# A nanobody against a NIPSNAP family protein

The target is a NIPSNAP family protein from *Leisingera*.

Target sequence: MLYDLRTYRCRPGTMRRQLDFYAEQGFDAQRRHLGEPLFYGSVETGDVNSYVHLWQYRDAADRQTRRAALYKDPDWLEYRTRGAAFGYQTEQHNTLLRPAAFWTPPHQD

Starting nanobody, numbered sequentially along its chain: EVQLVESGGGLVQAGGSLRLSCVASGITIRGRIMAWYRQPPGNERDWVATILDDVTAYADSVKGRFTVSRDNAKNTLYLQMNSLEPEDTATYYCWDEKSQIWGQGTLVTVSS

Backbone model:
Amino acid sequence: MLYDLRTYRCRPGTMRRQLDFYAEQGFDAQRRHLGEPLFYGSVETGDVNSYVHLWQYRDAADRQTRRAALYKDPDWLEYRTRGAAFGYQTEQHNTLLRPAAFWTPPHQD
Amino acid sequence: EVQLVESGGGLVQAGGSLRLSCVASGITIRGRIMAWYRQPPGNERDWVATILDDVTAYADSVKGRFTVSRDNAKNTLYLQMNSLEPEDTATYYCWDEKSQIWGQGTLVTVSS
């Protein structure tokens, strides 16, 4: 299993607008290709103008295939390019993670 | 040096048509996400249409009236605008997602 923890930063005062926009126009398209996220939420302490979401893949090839399909989805293309005009997001980065050998994901029991 | 140059704007009567062109240099447009935006006078820049290869997407306000296309041999992005309305009056910009470069814009004025 491969996990992709994504962190997106917004301009102060715009995170709720960004999340509303995503919920309305981006979430269904992203779910359709990537499946259900393991977590999706905002940062409560620290950098409070940020939100994080966690995705699960079988491996790096699965991640590459599903993300490539997502990027060609017309609904996702609209979401990304419409979002560029709003300019709510200022940074994004991700961390690819592998589970420790002793750890079993909660969603697989 | 990456440049995007729009042309084809002008004054047109409501119900008329225009075709905008965006000639790219310093990049090859094939396989890239390219888009058209517009900025009405005194307003923010709005998304109009996007193209990636054969896949297109349009703002609701222009669906059925506008068509985005590309000619890879001429390295040119097009926007065919039909059934123009006064609300379509704006400066139109092309944009390349990968480089984040905007063109200088071409003004479209639709008179009633």

All structures here are predicted, and every binding outcome is computed from them rather than measured.

## 1. Thr50Gln/Leu52Ile

The predicted effect of Thr50Gln/Leu52Ile on binding is strongly unfavorable relative to the template, the best design so far, which here is the starting nanobody. In the binder's CDR2 loop, Thr50 hydrogen-bonds to target Thr81, while Leu52 rests against target Lys72 and Leu77. The candidate has no reliable pose. A longer glutamine or a differently branched isoleucine may fit poorly, but their effects cannot be separated.

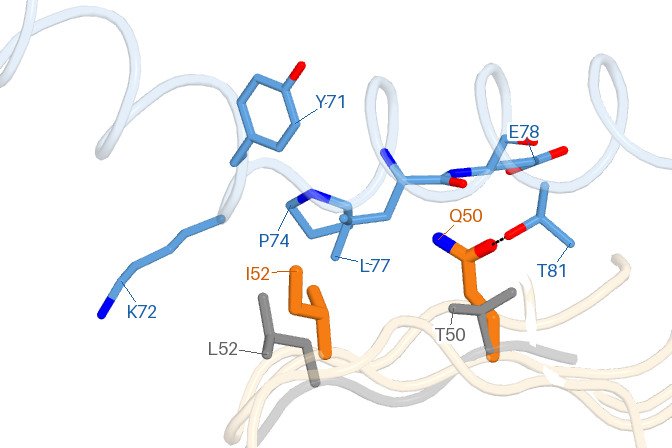
Thr50Gln/Leu52Ile, with old side chains in gray, new ones in orange, and target residues including Lys72, Leu77 and Thr81 in blue. These views use one predicted model apiece and draw its polar contacts as dashes; the text counts only contacts that most of the models share.

## 2. Trp95Val

With Trp95Val in place, the binder is predicted to fall far short of the template. This CDR3 tryptophan lies against target Ala84, and with valine the binding geometry becomes uncertain. A small aliphatic group probably cannot cover the helix surface as the broad indole ring does.

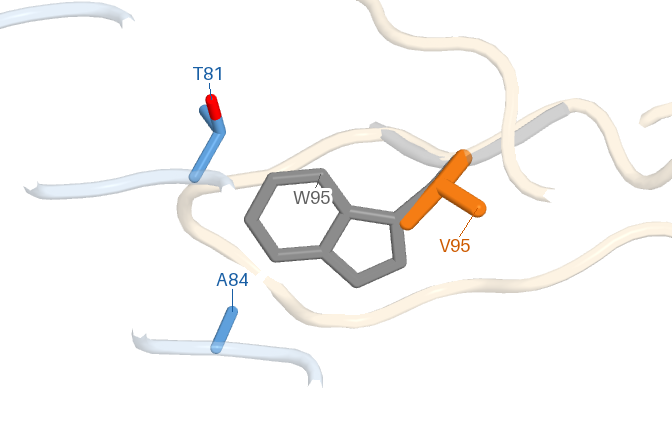
Trp95Val, overlaid on the template's pose, beside target Thr81 and Ala84.

## 3. Ile33Pro/Tyr58Arg

Ile33Pro/Tyr58Arg is computed to be highly unfavorable for binding. Ile33 in CDR1 makes a hydrophobic contact with target Leu77, whereas Tyr58 in CDR2 only grazes target Glu78. No dependable complex emerges. Proline removes a backbone hydrogen-bond donor and may distort CDR1, although arginine could also be responsible.

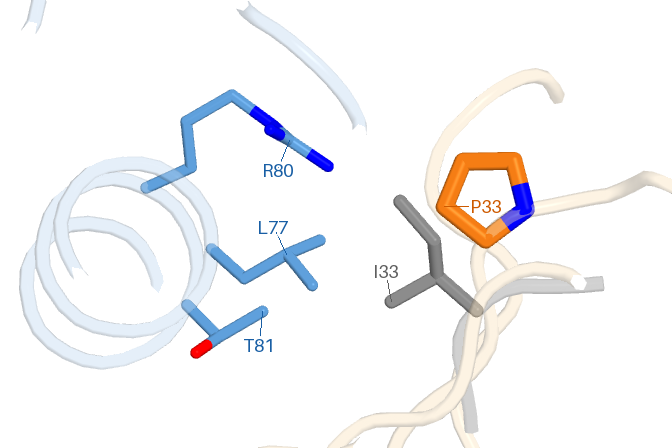
Ile33Pro beside target Leu77, Arg80 and Thr81.

## 4. Gln100Leu

One would expect the Gln100Leu candidate to bind more weakly than the template. Gln100 in CDR3 has no persistent partner on the target, yet exchanging its amide for a hydrocarbon leaves the pose in doubt. The contacts do not explain the loss.

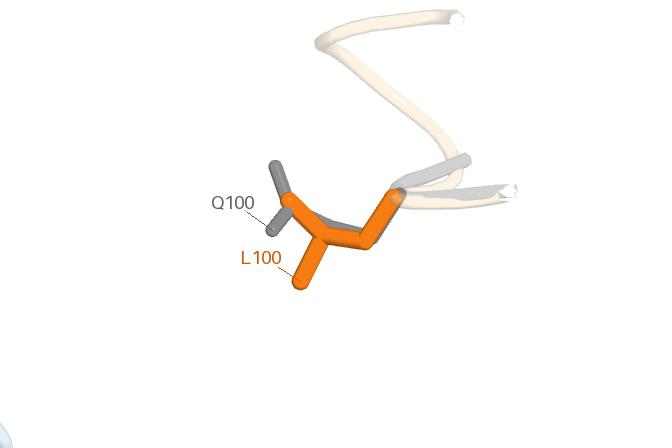
Gln100Leu, overlaid on the template's pose, with no target residue near enough to draw.

## 5. Leu52Met/Trp95Ala

Leu52Met/Trp95Ala greatly weakens predicted binding. The changes replace the leucine that meets target Lys72 and Leu77 and the ring that covers target Ala84, and the candidate cannot be placed reliably. Given candidate 2, loss of the tryptophan is the likelier cause, though neither change is isolated.

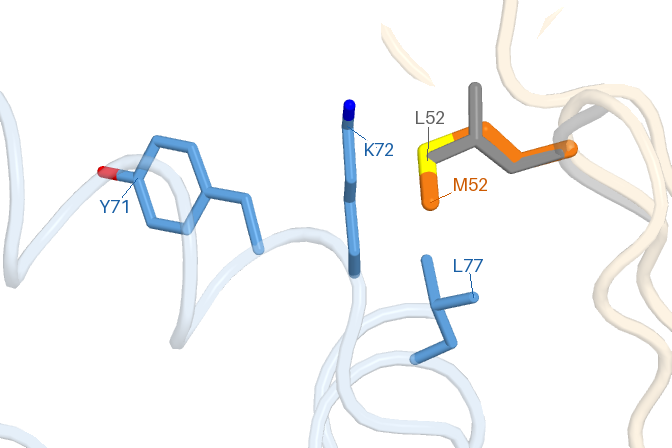
Leu52Met, overlaid on the template's pose, near target Tyr71, Lys72 and Leu77.

## 6. Val55Ile

If Val55Ile is made, modelled binding stays about the same, and the template keeps its valine. This CDR2 residue sits against target Pro74 and Leu77. Isoleucine retains both contacts and also reaches target Lys72, so an extra carbon appears to fit without clear benefit.

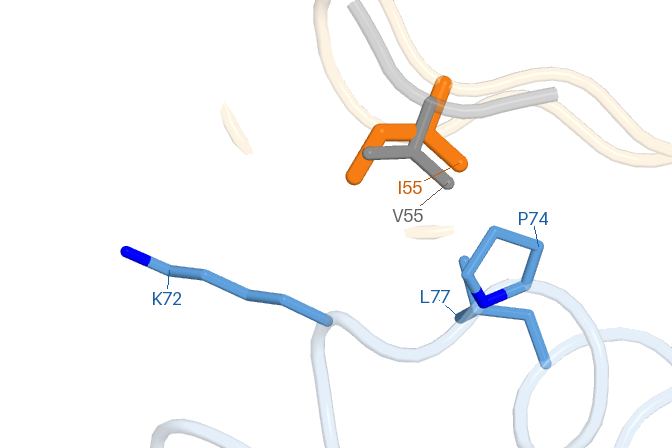
Val55Ile beside target Lys72, Pro74 and Leu77.

## 7. Ala59Gln/Glu97Trp

The computed effect of Ala59Gln/Glu97Trp on binding is severely unfavorable. Ala59 in CDR2 merely brushes target Arg82, but Glu97 in CDR3 forms a salt bridge with target Arg80. The candidate finds no well-defined pose. Trading the carboxylate for a bulky neutral ring is a plausible cause, although the glutamine may contribute.

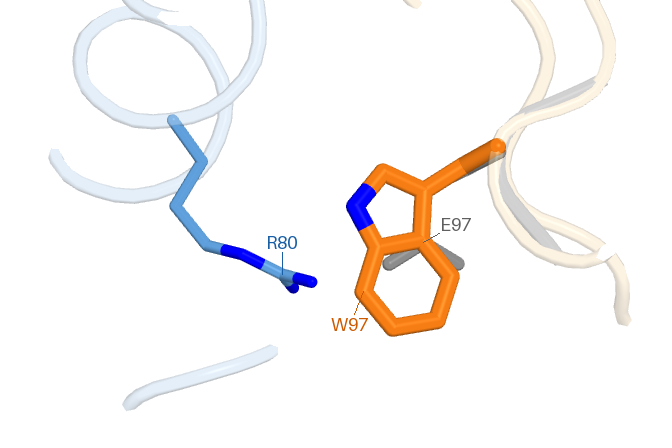
Glu97Trp, overlaid on the template's pose, beside target Arg80.

## 8. Glu97Thr

With Glu97Thr alone, the binder is predicted to underperform the template. Threonine is short and uncharged, so it cannot reproduce the salt bridge to target Arg80, and the binder's placement becomes uncertain. Both replacements tried here remove the charge, which suggests that an acidic side chain suits this position.

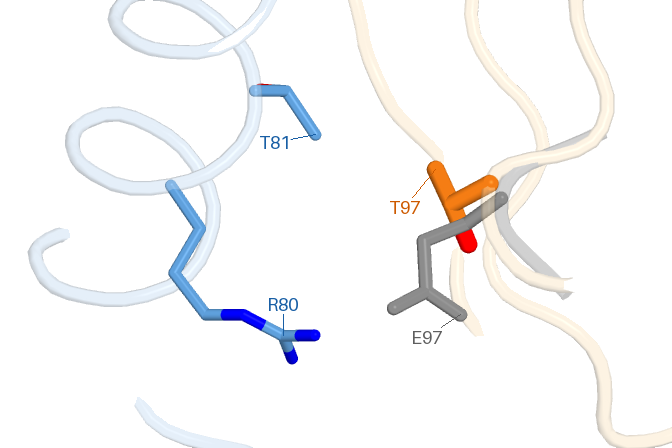
Glu97Thr, overlaid on the template's pose, near target Arg80 and Thr81.

## 9. Tyr58Leu

Tyr58Leu is favorable for predicted binding, and this candidate becomes the template. Tyrosine only skims target Glu78, and leucine has no lasting target contact. Elsewhere, binder Val55, Ala57 and Trp95 gain contacts with target Lys72, Pro74 and Thr81, respectively. In exchange, the binder's framework residues Tyr37 and Trp47 lose their hydrogen bonds to target Thr81, and Tyr37 leaves target Ala85. The benefit therefore seems indirect, arising from how neighboring residues settle.

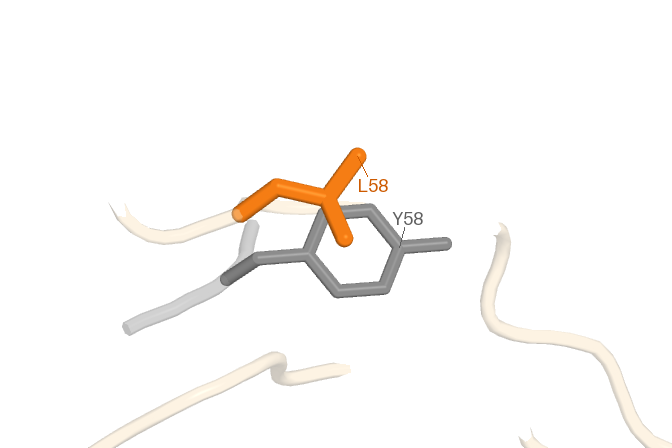
Tyr58Leu, with no target residue near enough to draw.

## 10. Leu52Val/Ala57Leu

One would expect the Leu52Val/Ala57Leu candidate to bind far more weakly than the new template. Binder residue 52 still meets target Leu77, but residue 57, also in CDR2, moves from target Pro74 to Leu77, and the pose shifts. Binder Ile33 and Tyr37 gain contacts, while Trp47, Thr50 and Trp95 part from target Glu78, Leu77 and Ala85, respectively. Added bulk at 57 may displace the binder, though the valine could share the blame.

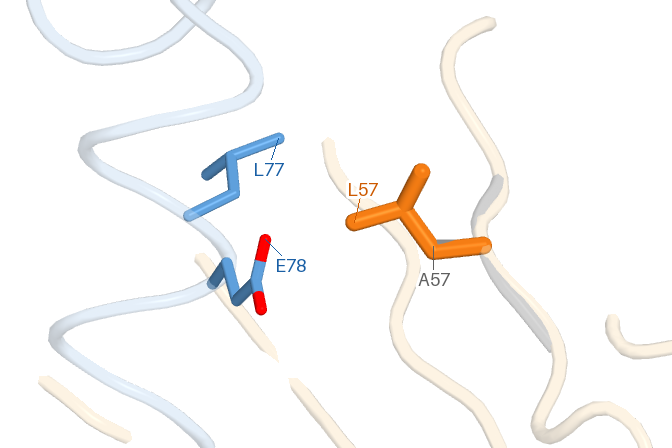
Ala57Leu beside target Leu77 and Glu78, with the template overlaid on the new pose.

## 11. Thr50Pro

Thr50Pro sharply weakens modelled binding. Proline still lies against target Leu77 and Thr81 but lacks threonine's hydrogen bond to Thr81. Binder Tyr37 and Trp47 regain their own bonds to that residue, while Ala57 loses target Pro74 and Trp95 loses target Ala85. Nonpolar contact alone seems insufficient at position 50, and proline may also strain the backbone.

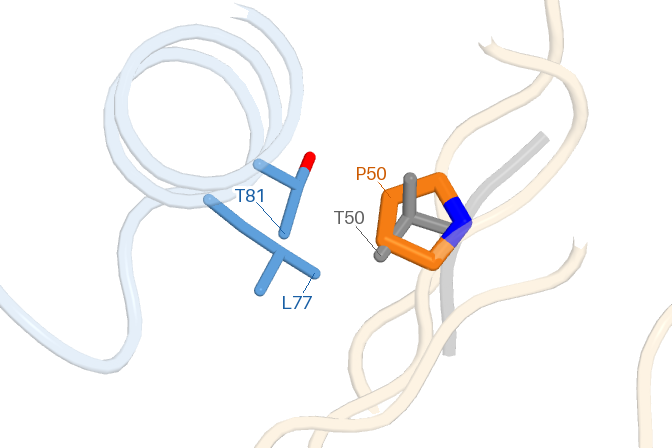
Thr50Pro beside target Leu77 and Thr81.

## 12. Val55Tyr

If Val55Tyr is made, predicted binding drops steeply. The template's valine nestles against target Lys72 and Leu77, whereas the tyrosine candidate has no trustworthy pose. Since isoleucine is tolerated in candidate 6, this site probably accepts a modest aliphatic group but not a large ring with a polar tip.

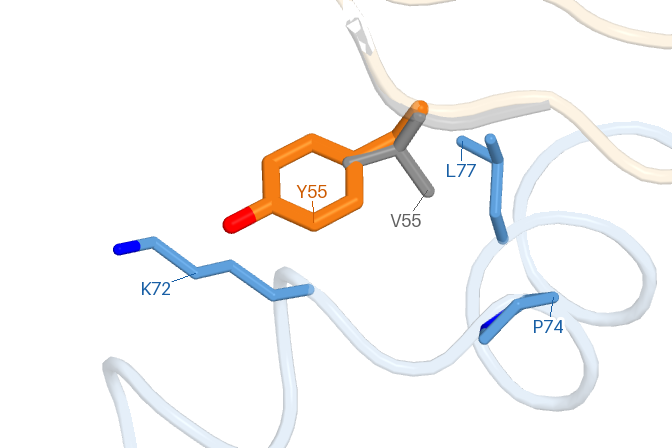
Val55Tyr, overlaid on the template's pose, near target Lys72, Pro74 and Leu77.

## 13. Leu52Met/Gln100Arg

The predicted effect of Leu52Met/Gln100Arg on binding is favorable, and both changes enter the template. Methionine keeps leucine's contact with target Leu77. Glutamine only brushes target Ala84, while arginine also reaches lightly to target Gly87 and Gln89. A flexible methionine may fit better, or a long polar arginine may suit that target loop, but neither can be credited alone. The result does strengthen the suspicion that Trp95Ala drives the loss in candidate 5.

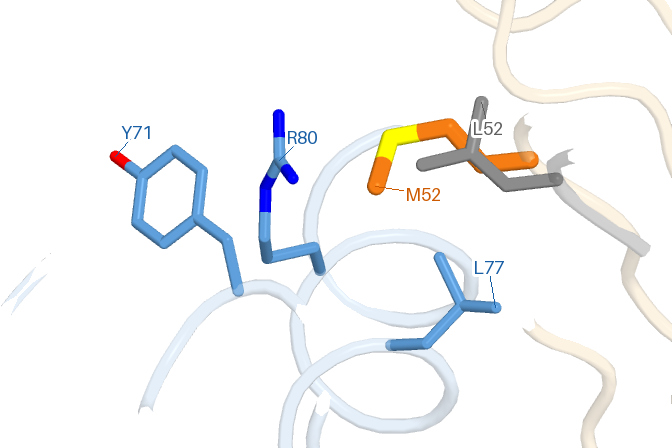
Leu52Met beside target Tyr71, Leu77 and Arg80.

## 14. Ile51Leu

With Ile51Leu in place, the binder is expected to bind less well than the template. Ile51 in CDR2 makes glancing contact with target Leu77, which leucine does not maintain. So small a difference hardly explains the result, though altered branching might disturb the neighboring binder residues 50 and 52.

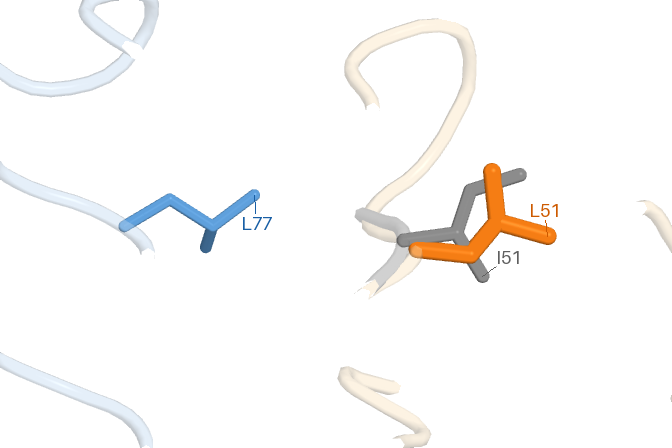
Ile51Leu near target Leu77.

## 15. Ala35Asn

Ala35Asn is highly unfavorable for computed binding. Ala35 in CDR1 sits just within reach of target Thr81, and asparagine leaves the complex poorly defined. There is probably too little room for a larger, polar side chain.

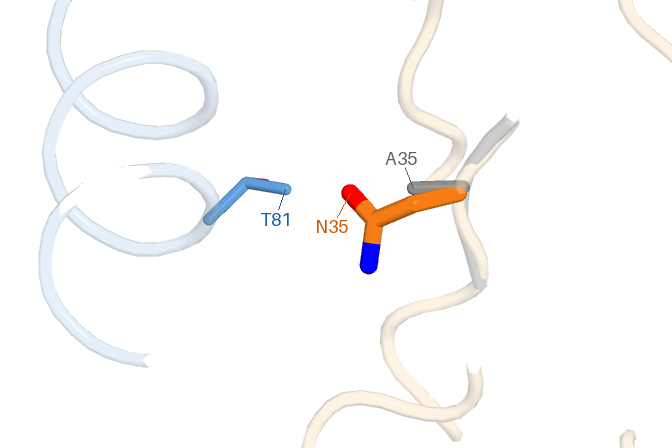
Ala35Asn, overlaid on the template's pose, beside target Thr81.

## 16. Arg100Phe

One would expect the Arg100Phe candidate to bind much more weakly than the template. Arginine lightly touches target Ala84, Gly87 and Gln89, while phenylalanine yields no reliable arrangement. Together with Gln100Leu, this suggests that the rim position prefers polar side chains to hydrophobic ones.

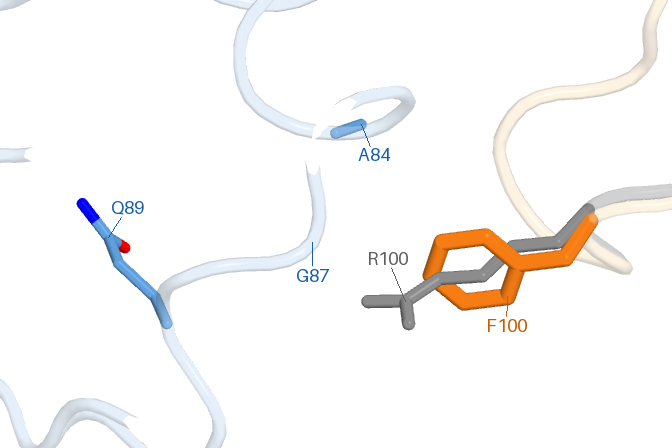
Arg100Phe, overlaid on the template's pose, near target Ala84, Gly87 and Gln89.

## 17. Thr50Ser

Thr50Ser strengthens predicted binding and is carried forward. Serine preserves the contacts with target Leu77 and Thr81, including the hydrogen bond to Thr81. Binder Ile33 now reaches target Thr81, while Met52 loses target Leu77. Dropping the methyl group while keeping the hydroxyl may permit a closer fit, consistent with the poor results of the proline and glutamine candidates.

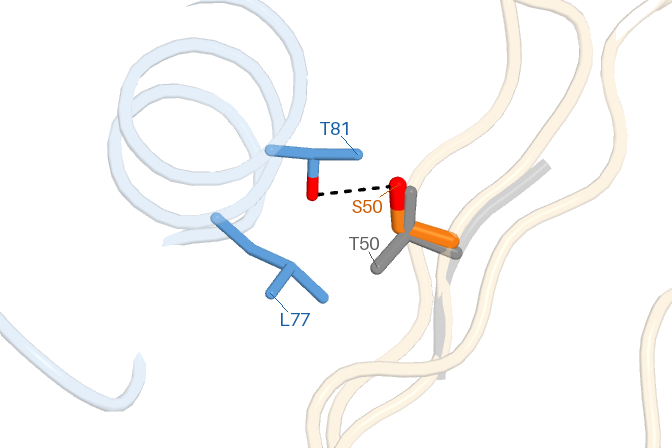
Thr50Ser beside target Leu77 and Thr81.

## The resulting design

The best design carries Thr50Ser/Leu52Met/Tyr58Leu/Gln100Arg. Its interface is modelled with confidence, and its predicted binding is far better than that of the starting nanobody.

Final sequence: EVQLVESGGGLVQAGGSLRLSCVASGITIRGRIMAWYRQPPGNERDWVASIMDDVTALADSVKGRFTVSRDNAKNTLYLQMNSLEPEDTATYYCWDEKSRIWGQGTLVTVSS

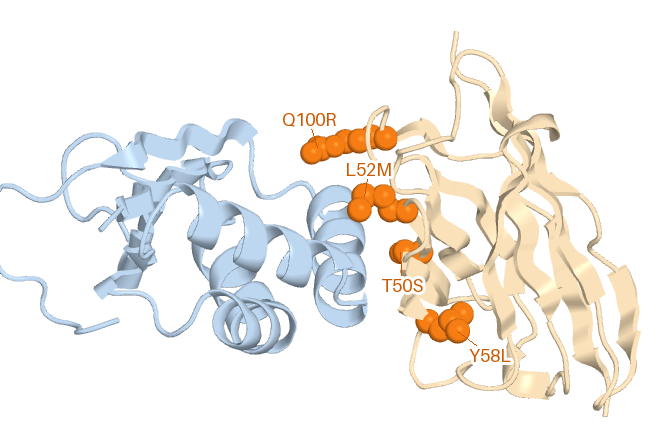
The final complex, with the target in pale blue, the binder in pale orange, and side chains that differ from the start as orange spheres.

## What the target wants

The predictions favor a largely hydrophobic binder surface over the target helix bearing Leu77, Thr81 and Ala84. Binder Ile33, Trp47, Ser50, Val55, Ala57, Trp95 and Glu97 carry this interface.

Single changes point to a small hydroxyl side chain at 50, a modest aliphatic one at 55 and a broad aromatic ring at 95. They also favor glutamate at 97, although in the final model it rests on target Ala84 rather than pairing with Arg80. The case for isoleucine at 33 and alanine at 57 comes from paired changes, and Trp47 is untested. Around this core, the predictions favor Ala35, Ile51, Leu58 and the combination of Met52 with Arg100.

They argue against proline at 50, a larger polar residue at 35, tyrosine at 55, a small residue at 95, loss of the acid at 97 and hydrophobic side chains at 100.